# Side-chain swaps in a nanobody against acylphosphatase

The target is acylphosphatase from Apocrita: MQAVDDPLCREPLISVEFEVFGKVQGVYFPKYVKDICLQLKICGWVKNSKTGTILGKMQGPRALVDQMAQWLTSVGSPGSEIHHCEFTNWETVTKQQYQGFMIRF

The starting nanobody, numbered sequentially along its chain: DVQLVESGGGLVQAGGSLRLSCAASGFTFSTYFEYWGRQAPGKGREWVSGIMVLIGYTAYASSVKGRFTISRDNAKNTLYLQMNNLKPEDTALYYCVKGATSGSSSSRSYFVNQYWGQGTQVTVSS

In silico complex, binder last:
């Protein structure tokens, strides 16, 4: 493989769903997730759930998704208090299946 | 045996500088995000700075941007925090975190495990 100078081009593309628990709504959490994922070229979606959590799905190179997962688990938006974060439905994918990253309602 | 050991803390006057180190040992797996956090007495934990190891992307909390610099020595597997123009409000226990993830397509599961150091105390006097 030549002509690719992005060190992450050899990473598998993965898809994972997440749910963030804590004091995580009303603190612009979905906007921060969208903005960061767009900068990292991770696709997917995020929303405020009806049970007070943040729900979403993200797809991208493994290392970038790992970095976002760490942010979701430990950092979050300013003013948030993260109690824990769950990740489910991990799988490899052959391409990113969403155009960009969107906030759903 | 995975371990993170912070060093470089101490007592410093306002306006001074310190360089924190976080030495990692026993890691036999790749990680791509490492960060510094801090905790002042009677307050919650605050994220300070992180680095995406493979691409060199760095990020900072607004309270430290322009004053602190995160870096890494890949050969020594050591994370650094250069702290300049220190203020009394920077007084805290500083700790490093190295994340690891695991998962497989067969289990369809994904876990973030975090490895934490004990922390190193930074005290900034006026």
């Amino acid at each position: 493989m030549q002509a690719v100078d992005d060190p992450l081009c050899r990473e598998p593309l993965i898809s994972v769903e997440f749910e963030v628990f804590g004091k995580v709504q009303g603190v612009y959490f979905p906007k921060y997730v969208k903005d960061i994922c767009l900068q990292l070229k991770i696709c997917g979606w995020v929303k405020n759930s009806k049970t007070g959590t943040i729900l979403g799905k993200m797809q991208g190179p493994r290392a970038l998704v790992d970095q976002m997962a760490q942010w979701l688990t430990s950092v979050g938006s300013p003013g948030s208090e993260i109690h824990h974060c769950e990740f489910t439905n991990w799988e490899t994918v052959t391409k990113q299946q969403y155009q960009g990253f969107m906030i759903r309602f | 045996d995975v371990q993170l050991v912070e060093s470089g803390g101490g007592l410093v006057q306002a306006g001074g500088s310190l360089r924190l180190s976080c030495a990692a040992s026993g890691f036999t797996f790749s990680t791509y995000f490492e960060y510094w956090g801090r905790q002042a007495p009677g307050k919650g934990r605050e994220w300070v700075s992180g680095i995406m190891v493979l691409i060199g992307y760095t990020a900072y909390a607004s309270s430290v941007k322009g004053r602190f610099t995160i870096s890494r020595d890949n050969a020594k597997n050591t994370l650094y925090l250069q702290m300049n123009n220190l203020k009394p409000e920077d007084t805290a226990l500083y700790y490093c975190v190295k994340g690891a993830t695991s998962g497989s397509s067969s289990s369809r599961s994904y876990f973030v495990n975090q490895y934490w150091g004990q922390g190193t105390q930074v005290t900034v006097s006026s």

All structures and binding effects here are computational predictions, not experimental measurements.

## Isoleucine 55 to tyrosine, serine 109 to glycine

Do these swaps, in the binder's CDR2 and CDR3 loops, leave predicted affinity intact?

Result: No, it drops. Neither design has a reliable placement on the target, so contacts cannot explain the difference. The starting design remains the current lead.

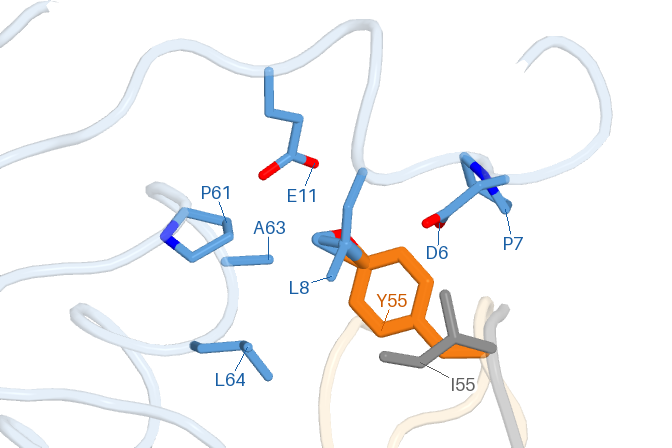
Isoleucine 55 to tyrosine near target Leu8, Ala63 and Leu64, with the old binder laid onto the new pose (old side chain gray, new orange, target residues blue). Each close-up shows one of several predicted models, with close polar atoms joined by dashes; the description keeps to bonds found in a majority of the models.

## Glycine 99 to leucine, glycine 103 to tyrosine

What is the binding verdict on these CDR3 swaps?

Result: Favorable, with stronger predicted binding. A defined pose emerges, with Leu99 against the target's Gln70 and Ser74. Tyr103 lies against target Arg62 and Trp90 and hydrogen-bonds to the arginine. Replacing glycines adds contact surface and may steady the loop, though neither swap can be credited alone. Both carry forward.

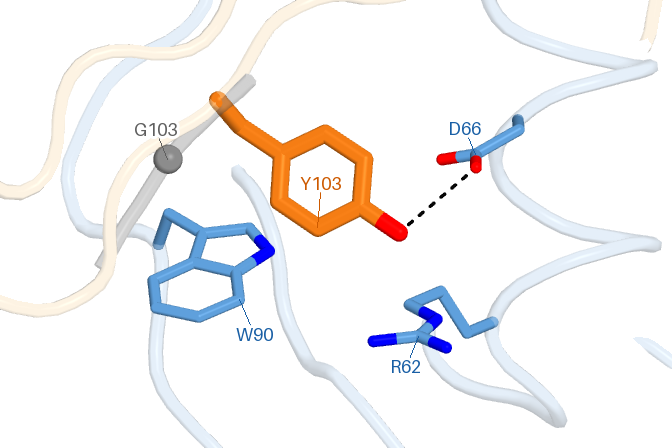
Glycine 103 to tyrosine, with target Arg62, Asp66 and Trp90.

## Phenylalanine 33 to tyrosine, tyrosine 103 to arginine

Is this pair's predicted effect enhancing, neutral or detrimental?

Result: Detrimental. In the current lead, CDR1's Phe33 touches target Gln70 and Val75, but the variant has no dependable pose. Arginine at 103 would bring positive charge near the target's Arg62, a plausible but unproven cause.

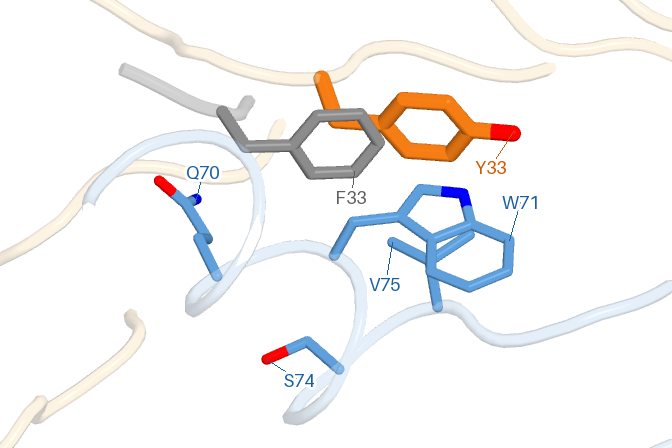
Phenylalanine 33 to tyrosine, with target Gln70, Trp71, Ser74 and Val75.

## Tyrosine 32 to threonine, serine 104 to aspartate

Does this variant enhance predicted binding?

Result: No, it reduces it. CDR1's Tyr32 covers target Ala63, Asp66 and Gln67; the smaller threonine reaches only Gln67 of these, while still hydrogen-bonding to Gln70. CDR3's position 104 loses its faint touch on target Trp90. Binder Tyr57 gains contact with target Ile36, but binder Val53 and Leu54 lose their backbone hydrogen bonds to Gln67, suggesting that CDR2 shifts too.

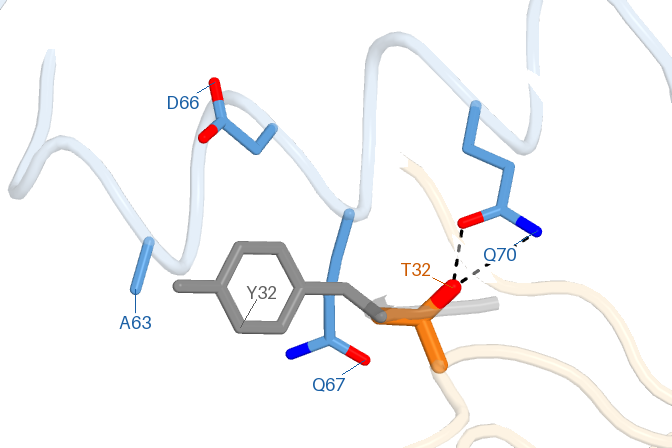
Tyrosine 32 to threonine, with target Ala63, Asp66, Gln67 and Gln70.

## Leucine 54 to phenylalanine

True or false: with this CDR2 swap, the binder is expected to bind less well than the current lead.

Result: True. Leu54 rests against target Ala63 and Gln67, its backbone hydrogen-bonding to the latter. With phenylalanine, the placement becomes uncertain. A rigid ring may be too bulky this close to the target's helix.

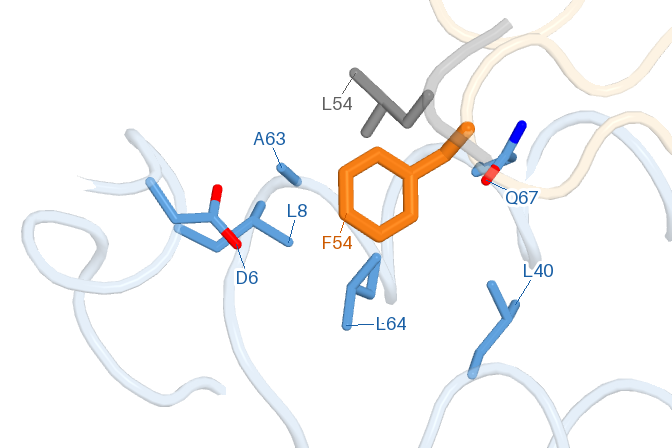
Leucine 54 to phenylalanine, with target Leu40, Ala63, Leu64 and Gln67.

## Leucine 99 to isoleucine

Is this variant predicted to outperform the current lead?

Result: No, it falls far behind. Leu99 fits against target Gln70 and Ser74, whereas its isomer yields no trustworthy pose. Isoleucine is similarly hydrophobic but branches closer to the backbone, so shape probably matters here.

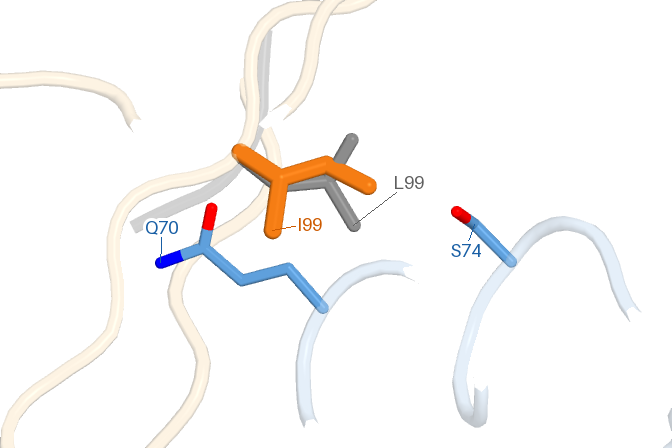
Leucine 99 to isoleucine, laid onto the earlier design's pose, with target Gln70 and Ser74.

## Tyrosine 32 to glutamine, leucine 99 to asparagine

Does predicted affinity survive these swaps?

Result: No, it declines, and the binder has no settled position. Polar amides replace the ring over target Ala63, Asp66 and Gln67 and the leucine beside Gln70 and Ser74. Even these largely polar target residues may favor nonpolar cover, though either swap could be responsible.

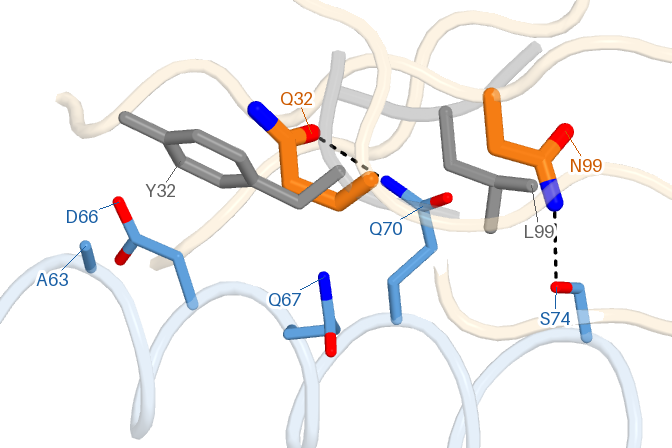
Tyrosine 32 to glutamine and leucine 99 to asparagine, with target Ala63, Asp66, Gln67, Gln70 and Ser74.

## Isoleucine 55 to threonine

What is the verdict on this CDR2 swap?

Result: Unfavorable, with weaker predicted binding. Both side chains touch target Leu40, but threonine likely offers it less hydrophobic surface. Elsewhere, binder Thr101 moves its hydrogen bond from target Gln70 to Asp66, and Leu99's backbone gains one to Gln70.

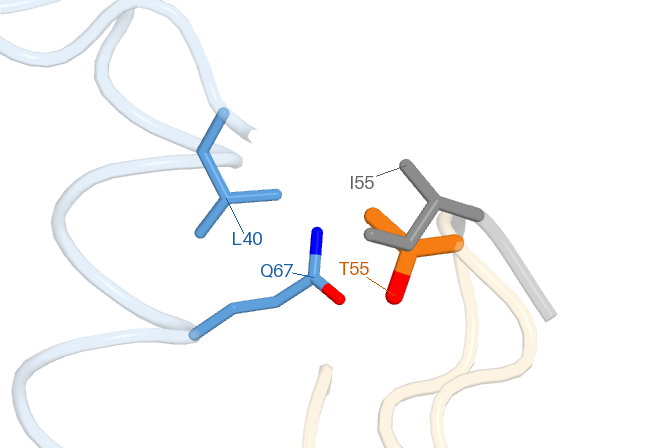
Isoleucine 55 to threonine, with target Leu40 and Gln67.

## Phenylalanine 33 to tyrosine, serine 109 to threonine

How does this pair classify: enhancing, neutral or detrimental?

Result: Enhancing, by a large predicted margin. Tyr33 keeps phenylalanine's contacts with target Gln70 and Val75, including the backbone hydrogen bond to Gln70, and also reaches Trp71. Neither residue at CDR3's position 109 steadily touches the target, although threonine could help shape the loop, so the credit stays with the pair.

Both swaps join the current lead. Tyr33's success here suggests that Arg103 was the liability in its earlier pairing.

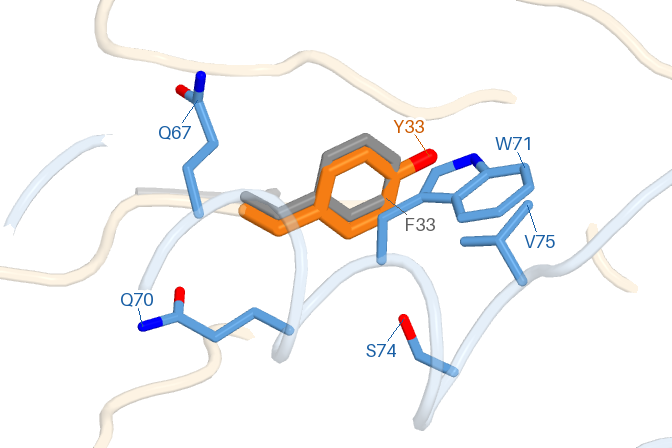
Phenylalanine 33 to tyrosine, with target Gln70, Trp71, Ser74 and Val75.

## Leucine 54 to tyrosine, threonine 101 to isoleucine

Do these swaps strengthen predicted binding?

Result: No, they weaken it greatly, leaving no reliable pose. Leu54 nestles against target Ala63, Leu64 and Gln67, where a ring has already fared poorly. CDR3's Thr101 touches target Asp66 and hydrogen-bonds to Gln70, a bond isoleucine's side chain cannot make. Either change could contribute.

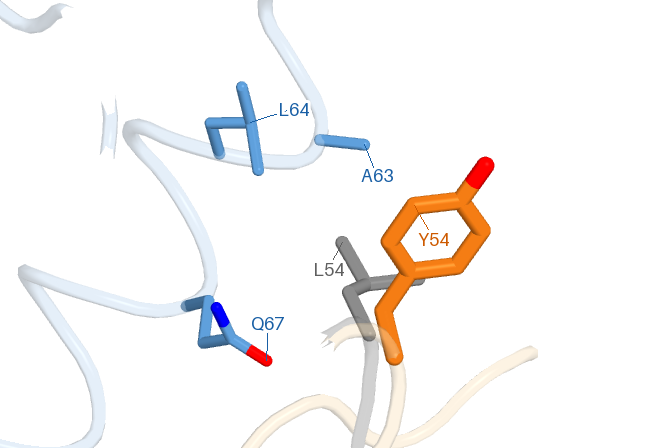
Leucine 54 to tyrosine, laid onto the earlier design's pose, with target Ala63, Leu64 and Gln67.

## Tyrosine 35 to arginine, leucine 99 to valine

True or false: this variant is expected to bind less well than the current lead.

Result: True, far less well. CDR1's Tyr35 lies against target Ser74, which arginine only grazes. The shorter Val99 keeps target Gln70 but loses Ser74, and binder Tyr33 no longer presses against Gln70. Together, the swaps appear to loosen the fit along this helix.

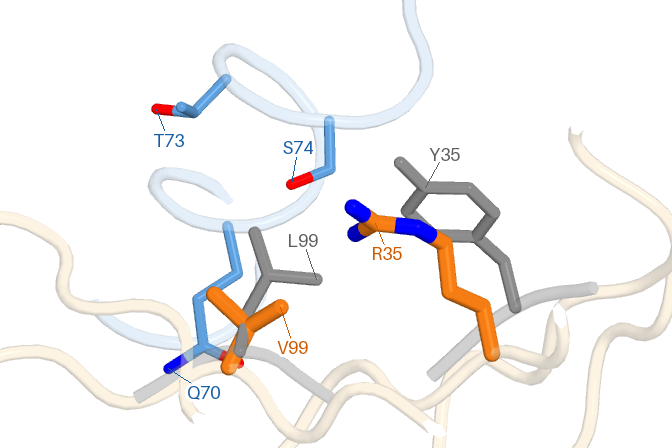
Tyrosine 35 to arginine and leucine 99 to valine, with target Gln70, Thr73 and Ser74.

## Leucine 99 to phenylalanine, valine 112 to leucine

Is it correct that this variant beats the current lead in predicted binding?

Result: Incorrect; it does much worse and cannot be placed with confidence. CDR3's Val112 sits among target Ala69, Gln70, Thr73 and Phe87, and Leu99 also touches Gln70. Enlarging both side chains may overcrowd this stretch.

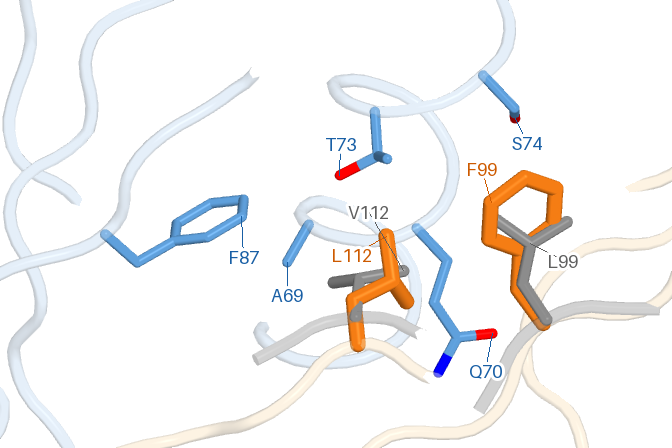
Leucine 99 to phenylalanine and valine 112 to leucine, laid onto the earlier design's pose, with target Ala69, Gln70, Thr73, Ser74 and Phe87.

## Tyrosine 32 to phenylalanine, valine 112 to isoleucine

Do these swaps preserve predicted affinity?

Result: No, it falls steeply, and the pose becomes unreliable. Position 32 loses only a hydroxyl from the ring covering target Ala63, Asp66 and Gln67. Position 112 gains only one carbon beside target Ala69 and Phe87. Crowding at 112 would fit the previous variant too, but neither isolates it.

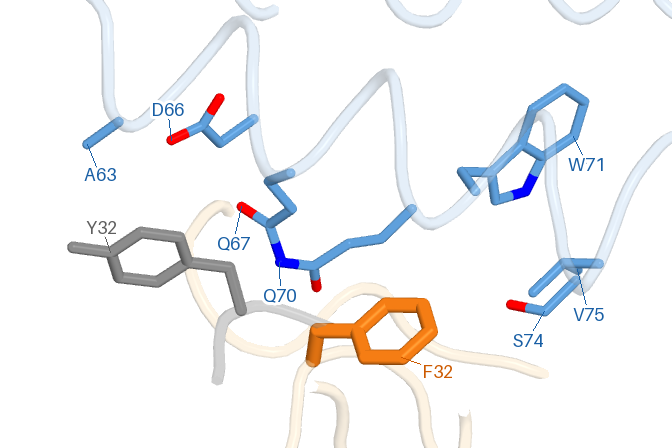
Tyrosine 32 to phenylalanine, with target Ala63, Asp66, Gln67 and Gln70.

## Tyrosine 110 to leucine

What is the binding verdict on this CDR3 swap?

Result: Favorable, with much stronger predicted binding. Leucine keeps tyrosine's contacts with target Val16, Ala69 and Phe87, but gives up Trp90 and a hydrogen bond to Asp66. In exchange, its backbone hydrogen-bonds to that of Phe87. Binder Tyr103 gains contact with target Ile14 and Asp66, and Tyr33 with Ser74.

Removing the bulky ring may let the loop settle against the target's strand. Leu110 carries forward.

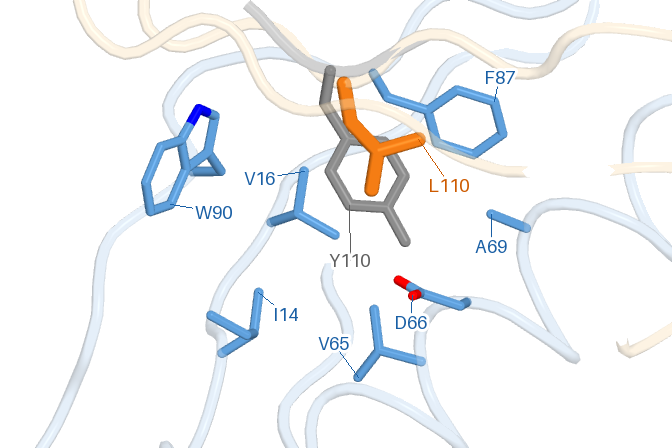
Tyrosine 110 to leucine, with target Val16, Asp66, Ala69, Phe87 and Trp90.

## Tyrosine 35 to isoleucine, tyrosine 103 to valine

Are these swaps predicted to be enhancing, neutral or detrimental?

Result: Strongly detrimental. Ile35 merely brushes target Ser74 and Val75. Tyr103 spans target Ile14, Arg62, Asp66 and Trp90 and hydrogen-bonds to Asp66; valine retains only Trp90. Binder Ser104 also loses its backbone hydrogen bond to Trp90. A new salt bridge from binder Arg108 to target Glu91 apparently cannot make up for the missing rings.

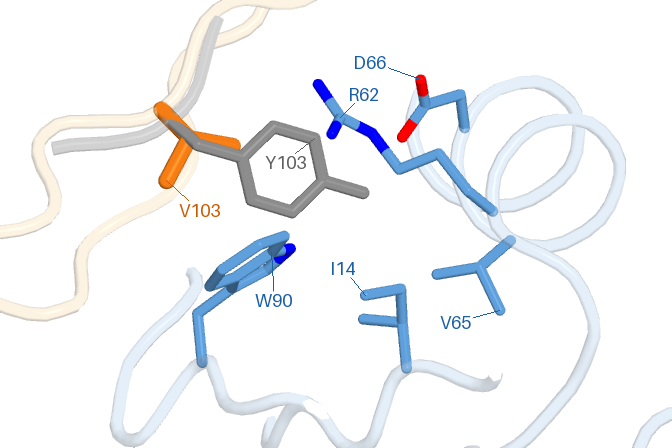
Tyrosine 103 to valine, with target Ile14, Arg62, Asp66 and Trp90.

## Serine 105 to aspartate, arginine 108 to glycine

Do these CDR3 swaps enhance predicted binding?

Result: No, they reduce it sharply, and no clear pose remains. Ser105 only skims target Trp90, but Arg108 lies against Asn89, hydrogen-bonds to it, and pairs its backbone with Asn89 and Trp90. Glycine removes that side chain and may loosen the pairing, while Asp105 could be repelled by target Glu91.

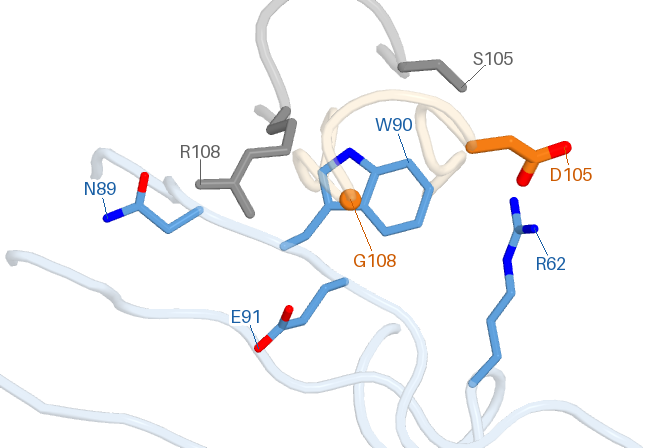
Serine 105 to aspartate and arginine 108 to glycine, laid onto the earlier design's pose, with target Asn89, Trp90 and Glu91.

## Leucine 110 to alanine

True or false: this variant is expected to bind less well than the current lead.

Result: False; it is predicted to bind about as well. Alanine loses target Val16 and Ala69 but still touches Phe87 and keeps the backbone hydrogen bond. Binder Tyr33 and Tyr35 lose target Ser74, while Thr101 gains a hydrogen bond to Asp66's backbone.

Leucine and alanine share a backbone pairing that tyrosine lacked, so it probably matters more than filling the space. The current lead keeps Leu110.

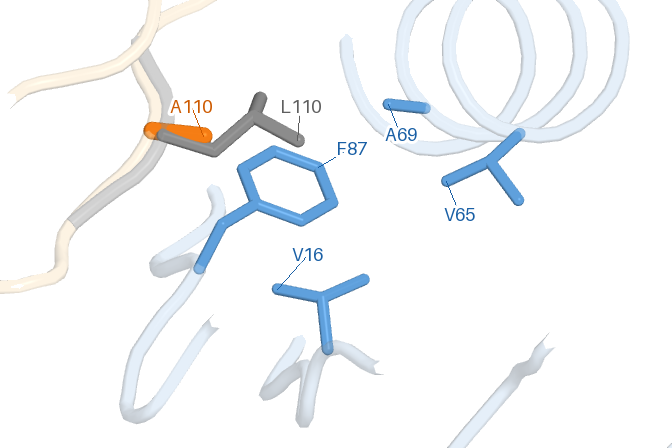
Leucine 110 to alanine, with target Val16, Ala69 and Phe87.

## Isoleucine 55 to asparagine, arginine 108 to tyrosine

Is this variant predicted to outperform the current lead?

Result: No, it trails badly, with no convincing placement. Asparagine puts a polar group where Ile55 meets target Leu40, and tyrosine replaces the flexible arginine lying along target Asn89. Both positions have featured in earlier losses, and their effects cannot be separated here.

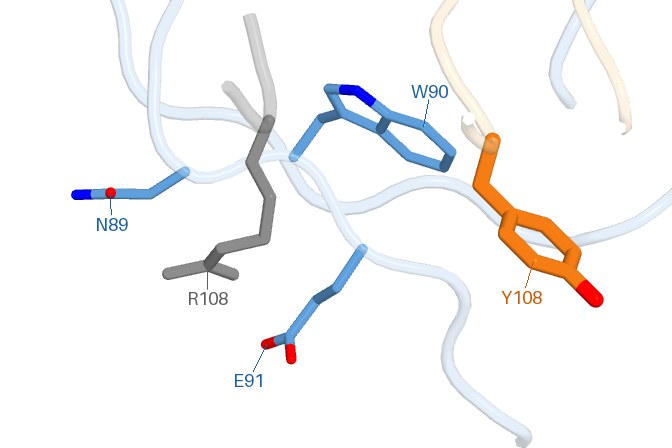
Arginine 108 to tyrosine, laid onto the earlier design's pose, with target Asn89, Trp90 and Glu91.

## What this target wants from a binder

The best design carries Tyr33, Leu99, Tyr103, Thr109 and Leu110. It has a confidently modelled interface and far better predicted binding than the start.

Its sequence: DVQLVESGGGLVQAGGSLRLSCAASGFTFSTYYEYWGRQAPGKGREWVSGIMVLIGYTAYASSVKGRFTISRDNAKNTLYLQMNNLKPEDTALYYCVKLATSYSSSSRTLFVNQYWGQGTQVTVSS

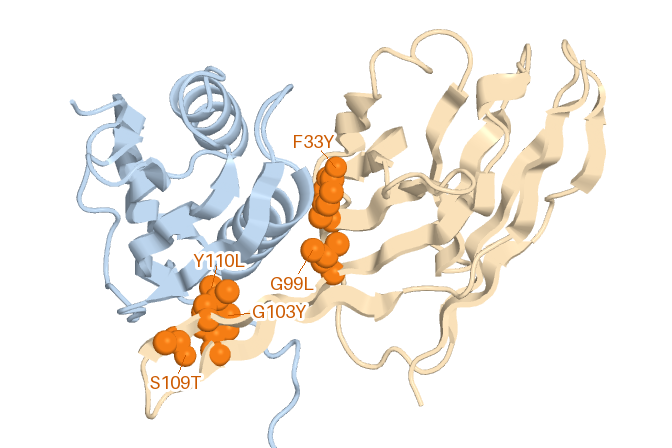
The final complex, with the target pale blue, the binder pale orange and the side chains that differ from the start as orange spheres.

Along the target's helix from Arg62 to Val75, the predictions favor close-fitting cover: binder tyrosines at 32, 33 and 35, leucines at 54 and 99, and a compact valine at 112. Hydrogen bonds run from the binder's CDR1 backbone and Thr101 to target Gln70, and from its CDR2 backbone to Gln67. Beside target Leu40, hydrophobic isoleucine is preferred at binder position 55.

Toward the target's strands, they favor tyrosine at binder position 103, which reaches Ile14 and Trp90 while hydrogen-bonding to Asp66. Binder Arg108, Thr109 and Leu110 follow the target from Phe87 to Trp90, making backbone hydrogen bonds. At 110, leucine or alanine serves about equally well.

The predictions disfavor rings at binder positions 54 and 110, threonine at 55, and even isoleucine at 99. With less certainty, because the swaps came in pairs, they also disfavor enlarging Val112 or replacing Tyr32, Tyr35, Thr101, Tyr103 or Arg108.